# Minibinder variants against an endonuclease/exonuclease/phosphatase domain-containing protein

The target is an endonuclease/exonuclease/phosphatase domain-containing protein from Alphaproteobacteria.

Target sequence: MTLKTAPWLVSGLLSLVITGGAAAQEAAPRLTVMTYNVENFFDAEDDPRTPNGSSNEVINTPAWVSAKAANVARVIQRFDFGRGPDVLVLTEVESQASLEAIKGALNNAGAAYVTAVLLDADPNRPAPKPDQRGIKVALLSKLPLANGFTPKSFPVDLTKASDCKSRDGSAGTTRDLLQVDLALQDGKTLTLFGGHLPSGGNPRVCREIAAQTIAALAAKLPQSHVILAAGDFNFNCAPEERKGLAAAFTGWVLPAQLDNVCRGNGSQFYGREKTWSYLDVITQKASGASQDWAIDPKTFRTVLTDTEQLQWDDRDQVMRPKAFRFNAETGEGSGTSDHWPIAIDLVRGGK

Starting binder sequence: MKEKIKKRLRKLIDRLLNDDEVNVEITVIQFTAADMMLSAEEIKEVVSPEILDKTWEKAKKLAEKQGEKVNPQELENFKNLLDIVKEAVK

A model of the two together, with the target as the first chain:
Amino acid sequence: MTLKTAPWLVSGLLSLVITGGAAAQEAAPRLTVMTYNVENFFDAEDDPRTPNGSSNEVINTPAWVSAKAANVARVIQRFDFGRGPDVLVLTEVESQASLEAIKGALNNAGAAYVTAVLLDADPNRPAPKPDQRGIKVALLSKLPLANGFTPKSFPVDLTKASDCKSRDGSAGTTRDLLQVDLALQDGKTLTLFGGHLPSGGNPRVCREIAAQTIAALAAKLPQSHVILAAGDFNFNCAPEERKGLAAAFTGWVLPAQLDNVCRGNGSQFYGREKTWSYLDVITQKASGASQDWAIDPKTFRTVLTDTEQLQWDDRDQVMRPKAFRFNAETGEGSGTSDHWPIAIDLVRGGK
Amino acid sequence: MKEKIKKRLRKLIDRLLNDDEVNVEITVIQFTAADMMLSAEEIKEVVSPEILDKTWEKAKKLAEKQGEKVNPQELENFKNLLDIVKEAVK
Repeated sequence: MTLKTAPWLVSGLLSLVITGGAAAQEAAPRLTVMTYNVENFFDAEDDPRTPNGSSNEVINTPAWVSAKAANVARVIQRFDFGRGPDVLVLTEVESQASLEAIKGALNNAGAAYVTAVLLDADPNRPAPKPDQRGIKVALLSKLPLANGFTPKSFPVDLTKASDCKSRDGSAGTTRDLLQVDLALQDGKTLTLFGGHLPSGGNPRVCREIAAQTIAALAAKLPQSHVILAAGDFNFNCAPEERKGLAAAFTGWVLPAQLDNVCRGNGSQFYGREKTWSYLDVITQKASGASQDWAIDPKTFRTVLTDTEQLQWDDRDQVMRPKAFRFNAETGEGSGTSDHWPIAIDLVRGGK
Repeated sequence: MKEKIKKRLRKLIDRLLNDDEVNVEITVIQFTAADMMLSAEEIKEVVSPEILDKTWEKAKKLAEKQGEKVNPQELENFKNLLDIVKEAVK
């Protein structure tokens, strides 16, 4: 009886091709970048920084946190022949404790994540805007923070867009953006902007302004930075949505689309319309040092690594993302998230 | 549960082989998901090496027809998957 392997598990053959002695003079390095909306990852403690008090905060048991962390970490760690991504932008993470649970599960499985930054890590902005439920953007990385860098958060100003006030925040605002600068092994700086942009319940212009804010922040950075943005940007695959995304990121590489059309399956399935979309985005400013570490568009992919990502939907006759559920009676968690991760490779330029 | 997934896999193959308008990338990821849920013995009930060869040739033709909308990495991943499955089922 022979067990099948998924394409991402062909690591045995690829490892045999990559021999240890020859690898001492390595080929041009690549970095893997993933973004993963992990679906409402609340911790077991009341967060005093949650706006409007505890009535809007969800508090889960330690067992719930541990079970979800294990399932999410398994998806992440199995990526790239069991290595896991080098850099991971997470959305829908409520607290540092939730982030550390994911990091701990990954590192207990043999990973080496050393950087864990939550949106609220900016010492100059101790109360940044999460969504109304308190969920935030976060980053995990095998790379250390750039020397002397302190994480930063930035507001998005929606006051000039009259209808931008629904589920993603109070009137005139939305969820704050995260900036993390990481040290690349060649001495360059990798800047990641993380975002969880206004949902489809808001007009498209709200997401466009938030995306434009990322691009404007990036424009202020030195040309010596390699610059990415990632997260759940909430632009679906409708042509007008992808056109708006591309316009906000003029001069950036958007590997999941060509001529304002999505390329690939999607990261999220919307059952009411039976449509797949890439709500999740990884994009790169195409100028400056980004030419030295460039997205390879051929490597863009939806990430399937674990059967707990998969649920058969009998109504829609589709295999779709499997949302996390916890059985308090057995202590067992099933599923992972209502999103699948996406990933891309950065490759060193001049090769 | 397994019987529903096998039935789905049969339908995916039939659509790929017989429907020139099927979205190849959605079909590829759905095939991958179904394969992840089934053992080699279970998938032998659904496919043969001959069927997998026909499936690949048709997927390749559809991808050429669908052009730049198809992600070439996803198509290459599908080819690698089918080669692995073909070895597993003989």

All structures and binding outcomes below are predicted by computation rather than measured.

## Round 1: p.Met36Leu

Met36, in binder helix 2, lies against target Leu304, Thr305, Asp306 and Leu310. The predicted binding call for p.Met36Leu is a loss relative to the starting design, which remains the running best. The variant cannot be placed reliably on the target. Branched leucine may lack the reach and flexibility to follow this loop.

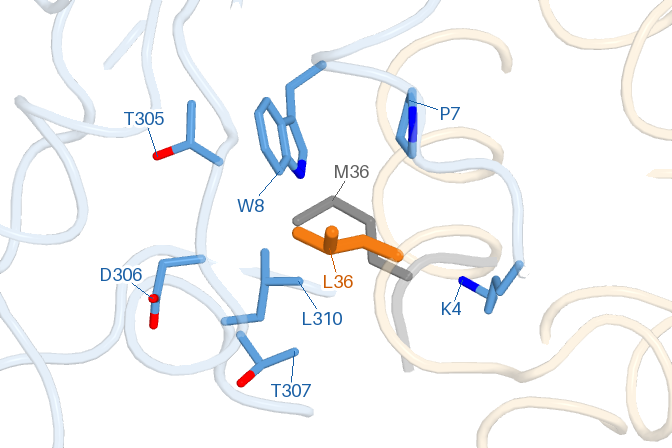
Binder p.Met36Leu, with the old side chain gray, the new one orange and target residues, including Thr305, Asp306 and Leu310, blue. Only one of the repeated predictions is pictured each time, with dashes for its possible hydrogen bonds; the description keeps to bonds found in a majority of the models.

## Round 2: p.Leu38Trp

The backbone of binder loop residue Leu38 hydrogen-bonds to target Lys4. Once p.Leu38Trp is made, the binder is expected to grip far more loosely than the running best does. Its placement becomes uncertain. A backbone bond alone does not explain this, though the bulky indole may crowd the loop.

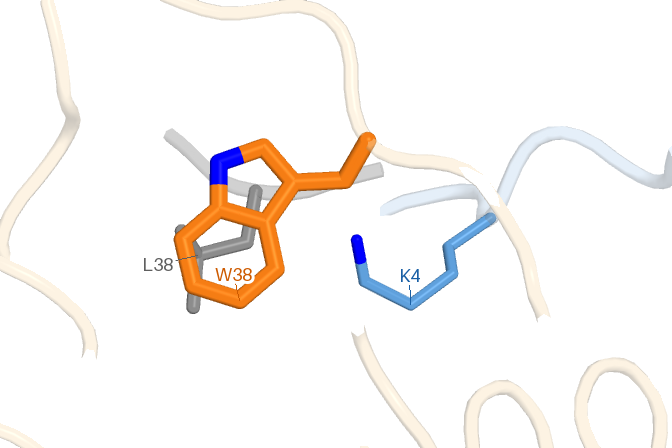
Binder p.Leu38Trp beside target Lys4, overlaid on the earlier pose.

## Round 3: p.Glu25Ser

Glu25, in binder helix 2, rests against target Gly264. For p.Glu25Ser, the computed result is a large gain in binding, and the variant becomes the running best. Serine keeps that contact, while binder Lys69 gains a backbone-to-backbone hydrogen bond with the same glycine. A shorter, uncharged side chain probably lets this target loop settle closer.

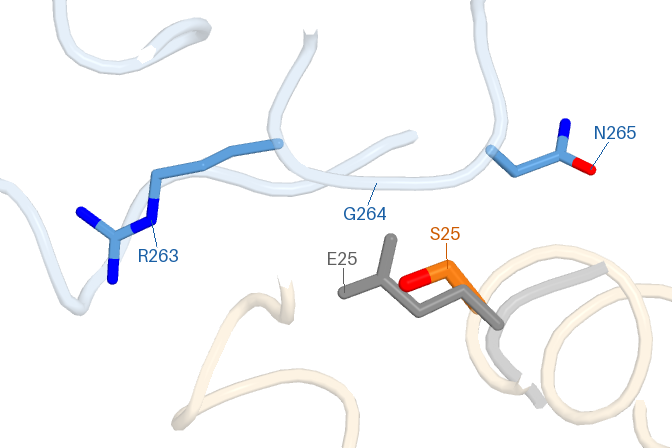
Binder p.Glu25Ser with target Arg263, Gly264 and Asn265.

## Round 4: p.Lys69Asp

Besides its bond to target Gly264, binder loop residue Lys69 contacts target Val261. The p.Lys69Asp mutation weakens predicted affinity and is not kept. Aspartate only grazes target Arg263 and Gly264, suggesting that lysine's long aliphatic stem helps hold the two loops together.

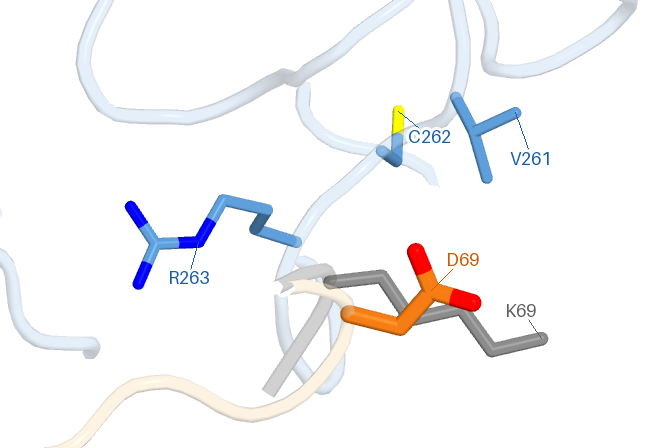
Binder p.Lys69Asp with target Val261, Cys262 and Arg263.

## Round 5: p.Ser25Asn

Binder Ser25 touches only Gly264 on the target. Set against the running best, p.Ser25Asn is far superior in modelled binding and is carried forward. Asparagine reaches both target Gly264 and Asn265, so it appears to fill more space than serine without glutamate's length or charge.

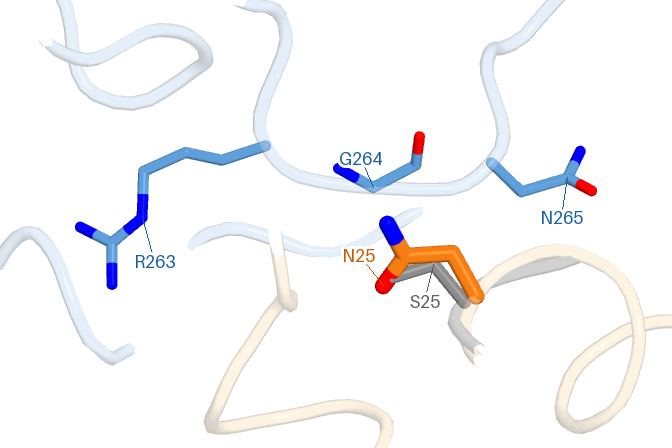
Binder p.Ser25Asn with target Arg263, Gly264 and Asn265.

## Round 6: p.Pro72Leu

Pro72, in binder helix 5, sits against target Arg263 and Lys298. When p.Pro72Leu is applied, predicted binding stays about the same, and the running best stands. Leucine retains only target Lys298, and the backbone bond between binder Lys69 and target Gly264 disappears. The contacts do not explain why these losses are tolerated.

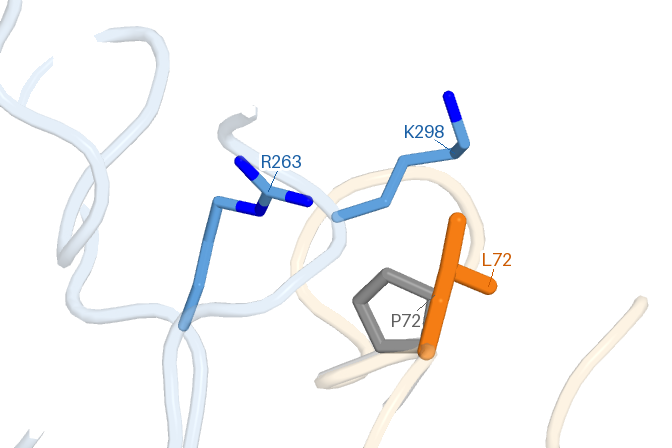
Binder p.Pro72Leu with target Arg263 and Lys298.

## Round 7: p.Gln30Ile, p.Lys69Asp and p.Pro72Trp

Gln30, in binder helix 2, touches target Met319 and hydrogen-bonds to its backbone. Binder Lys69 meets target Val261 and Gly264, and binder Pro72 meets target Arg263 and Lys298. The predicted binding call for the three mutations is a large loss, and none is kept. No dependable binding arrangement emerges. Isoleucine cannot make glutamine's side-chain hydrogen bond, and p.Lys69Asp is unfavorable alone in round 4, but each mutation's share here is unresolved.

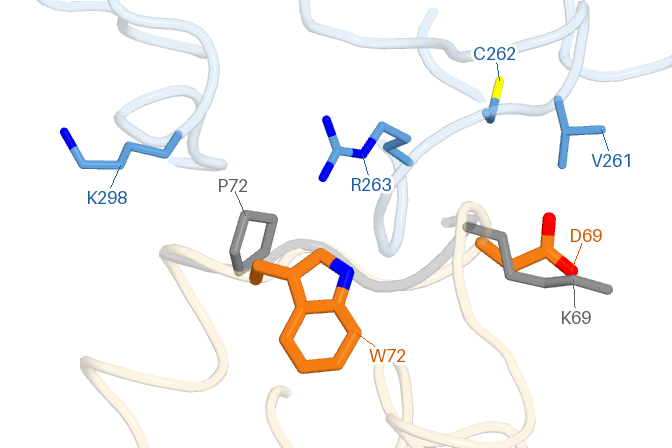
Binder p.Lys69Asp and p.Pro72Trp near target Val261, Arg263 and Lys298, overlaid on the earlier pose.

## Round 8: p.Arg8Phe

Arg8, in binder helix 1, lies against target Trp312 and hydrogen-bonds to the backbone of target Gln317. With p.Arg8Phe, the binder is expected to hold the target far more loosely than the running best does. It adopts a different pose, with phenylalanine just brushing target Met319. The lost hydrogen bond may be what orients this helix.

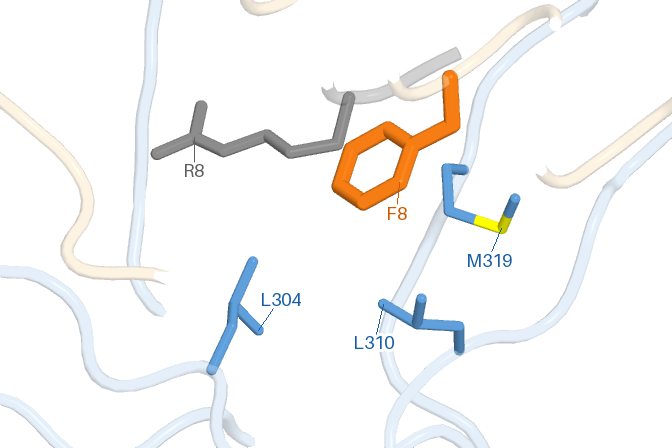
Binder p.Arg8Phe near target Leu304, Leu310 and Met319, with the old binder overlaid on the new pose.

## Round 9: p.Met1Asp, p.Asn71Pro and p.Ile84Leu

Binder Met1 grazes target Trp312, and binder loop residue Asn71 hydrogen-bonds to the backbones of target Arg263 and Phe300. Ile84, in binder helix 5, has no consistent target contact. The computed result for the three mutations is a gain in binding, and all enter the running best.

Binder Asp1 now rests on target Trp312, and binder Pro71 on target Arg263, Gly264 and Phe300, while Leu84 stays outside the interface. Binder Ile5 gains target Trp312, binder Met36 gains target Thr307, and binder Pro72 loses target Arg263. Closer packing may account for the gain, but no single mutation can be credited.

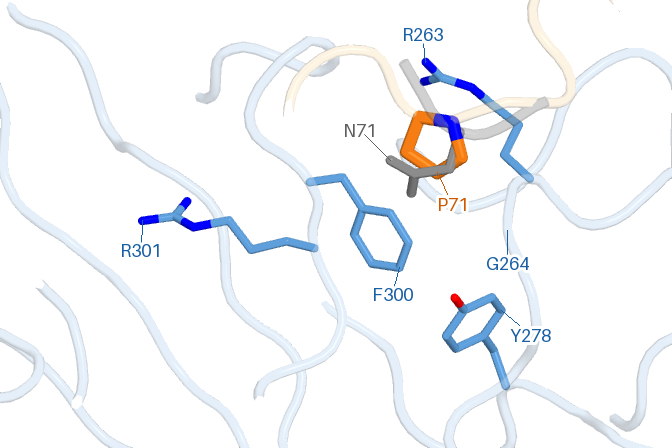
Binder p.Asn71Pro with target Arg263, Gly264 and Phe300.

## Round 10: p.Glu68Gln, p.Asn80Glu and p.Leu84Pro

Binder loop residue Glu68 touches target Leu258, and its backbone hydrogen-bonds to target Arg263. Asn80 and Leu84, in binder helix 5, make no lasting target contact. Together the mutations sharply weaken predicted affinity and are dropped. The complex has no reliable geometry. Proline may disrupt helix 5, although its effect is not isolated.

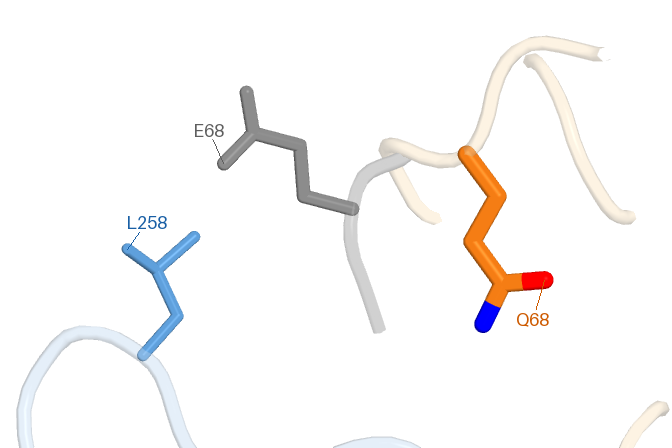
Binder p.Glu68Gln beside target Leu258, overlaid on the earlier pose.

## Round 11: p.Glu68Lys

Binder Glu68, which engages target Leu258 and Arg263, now changes alone. Set against the running best, p.Glu68Lys is inferior in modelled binding. Lysine merely skims target Ala256 and Gln257. Reversing the charge near target Arg263 plausibly pushes the binder loop away.

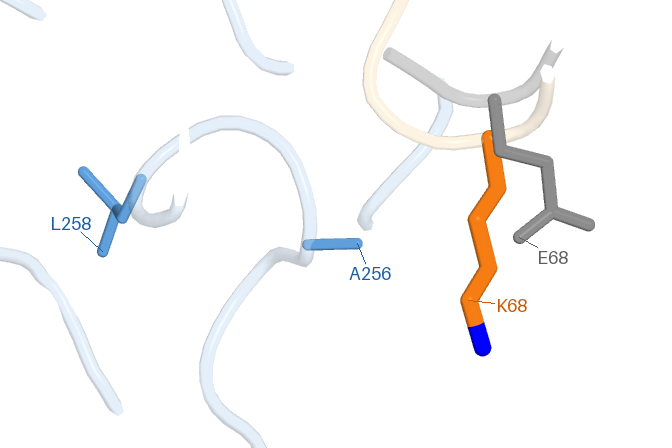
Binder p.Glu68Lys with target Ala256 and Leu258.

## Round 12: p.Arg8Ile

Binder Arg8 still spans target Trp312 and the Gln317 backbone. When p.Arg8Ile is applied, binding is predicted to weaken greatly, so arginine stays. Isoleucine keeps target Trp312, but the binder shifts: its Asp1 and Ile5 leave that tryptophan, and its Lys4 no longer lies against target Asp314. As with phenylalanine, nonpolar contact seems unable to replace arginine's reach and hydrogen bond.

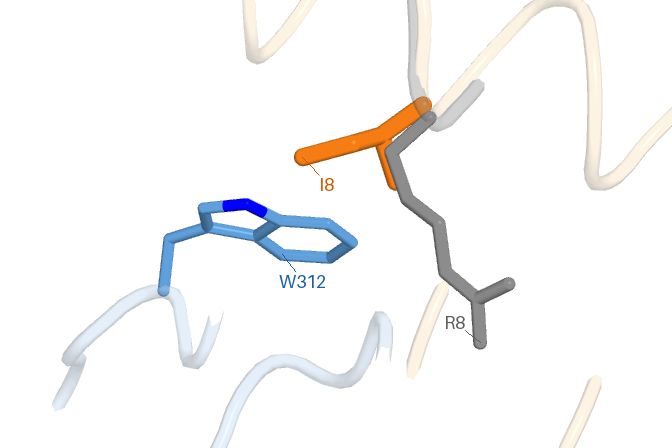
Binder p.Arg8Ile beside target Trp312, with the old binder overlaid on the new pose.

## Round 13: p.Ile29Thr, p.Asp35Ala and p.Pro71Ser

In binder helix 2, Ile29 contacts target Asn265 and Trp340, while Asp35 has no stable target partner. Binder Pro71 meets target Arg263, Gly264 and Phe300. The predicted binding call for this combination is a loss, leaving the running best in place.

Binder Thr29 keeps only target Asn265, Ala35 remains unengaged, and Ser71 hydrogen-bonds to the target Phe300 backbone. Binder Asp1, Ile5 and Asn25 lose target Trp312, Met319 and Asn265, respectively. Reduced nonpolar packing may be responsible, but the mutations' effects cannot be separated.

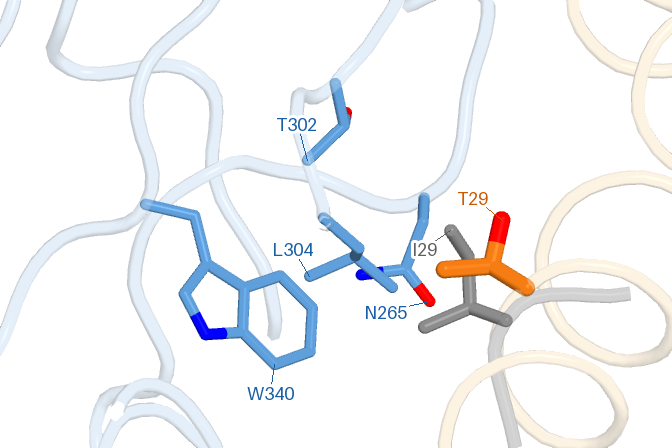
Binder p.Ile29Thr with target Asn265, Thr302, Leu304 and Trp340.

## Round 14: p.Pro71Met

Binder Pro71 nestles against target Arg263, Gly264 and Phe300. Once p.Pro71Met is made, the expected grip is about as tight as that of the running best, and proline stays. Methionine keeps those partners and adds target Ala256, but the pose moves, and binder Asp1, Ile5 and Asn25 lose the same contacts as in round 13. The local gain may offset those losses.

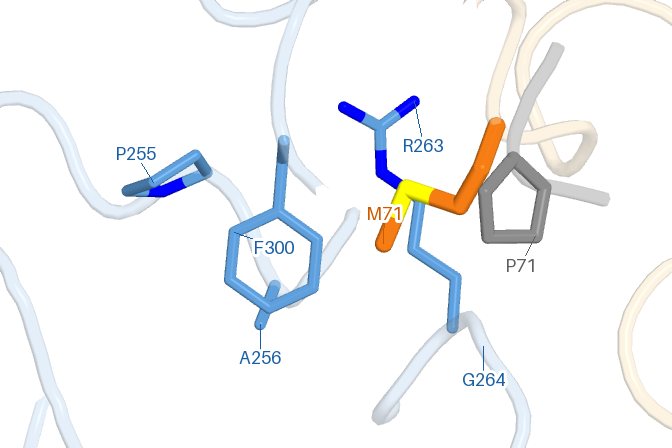
Binder p.Pro71Met with target Ala256, Arg263, Gly264 and Phe300.

## Round 15: p.Met36Arg

Binder Met36 covers target Leu304 through Thr307, along with Leu310. For p.Met36Arg, the computed result is a large loss of binding relative to the running best. The variant has no well-defined position on the target. Burying a charge beside these leucines is probably costly, and round 1 suggests that shape also matters.

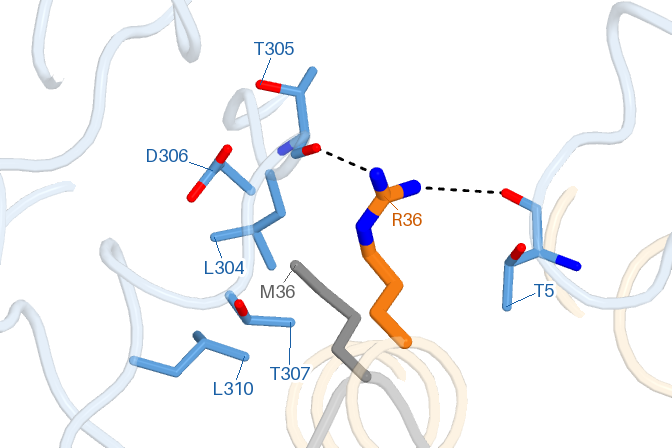
Binder p.Met36Arg with target Leu304 through Thr307 and Leu310.

## The design with p.Met1Asp, p.Glu25Asn, p.Asn71Pro and p.Ile84Leu

The round 9 variant is the overall best. Its predicted binding ranks far above that of the start, and its interface is modelled with confidence.

Final binder sequence: DKEKIKKRLRKLIDRLLNDDEVNVNITVIQFTAADMMLSAEEIKEVVSPEILDKTWEKAKKLAEKQGEKVPPQELENFKNLLDLVKEAVK

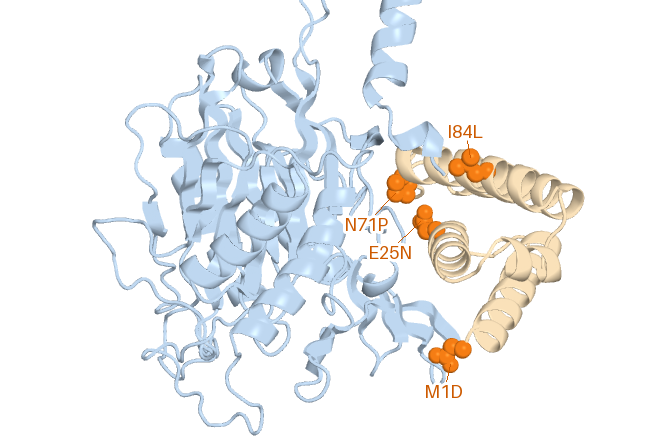
The final complex, with the target pale blue, the binder pale orange and side chains that differ from the start as orange spheres.

On this largely loop-built site, the predictions favor a compact, neutral residue at binder position 25, with asparagine the best tried against target Gly264 and Asn265. They favor flexible, nonpolar Met36 beside target Leu304 and Leu310, and long, hydrogen-bonding Arg8 at target Trp312 and Gln317. Binder Lys4 adds a salt bridge to target Asp314, while binder Ile5, Gln30, Ala33 and Met37 surround target Met319, though none of these is varied alone.

In the binder loop, the predictions favor keeping Glu68 and Lys69, and accept either proline or methionine at position 71. Neighboring position 72 tolerates leucine. They disfavor charge reversal at binder positions 68 and 69, hydrophobic replacements at 8, leucine or arginine at 36, tryptophan at 38 and, less certainly, proline at 84.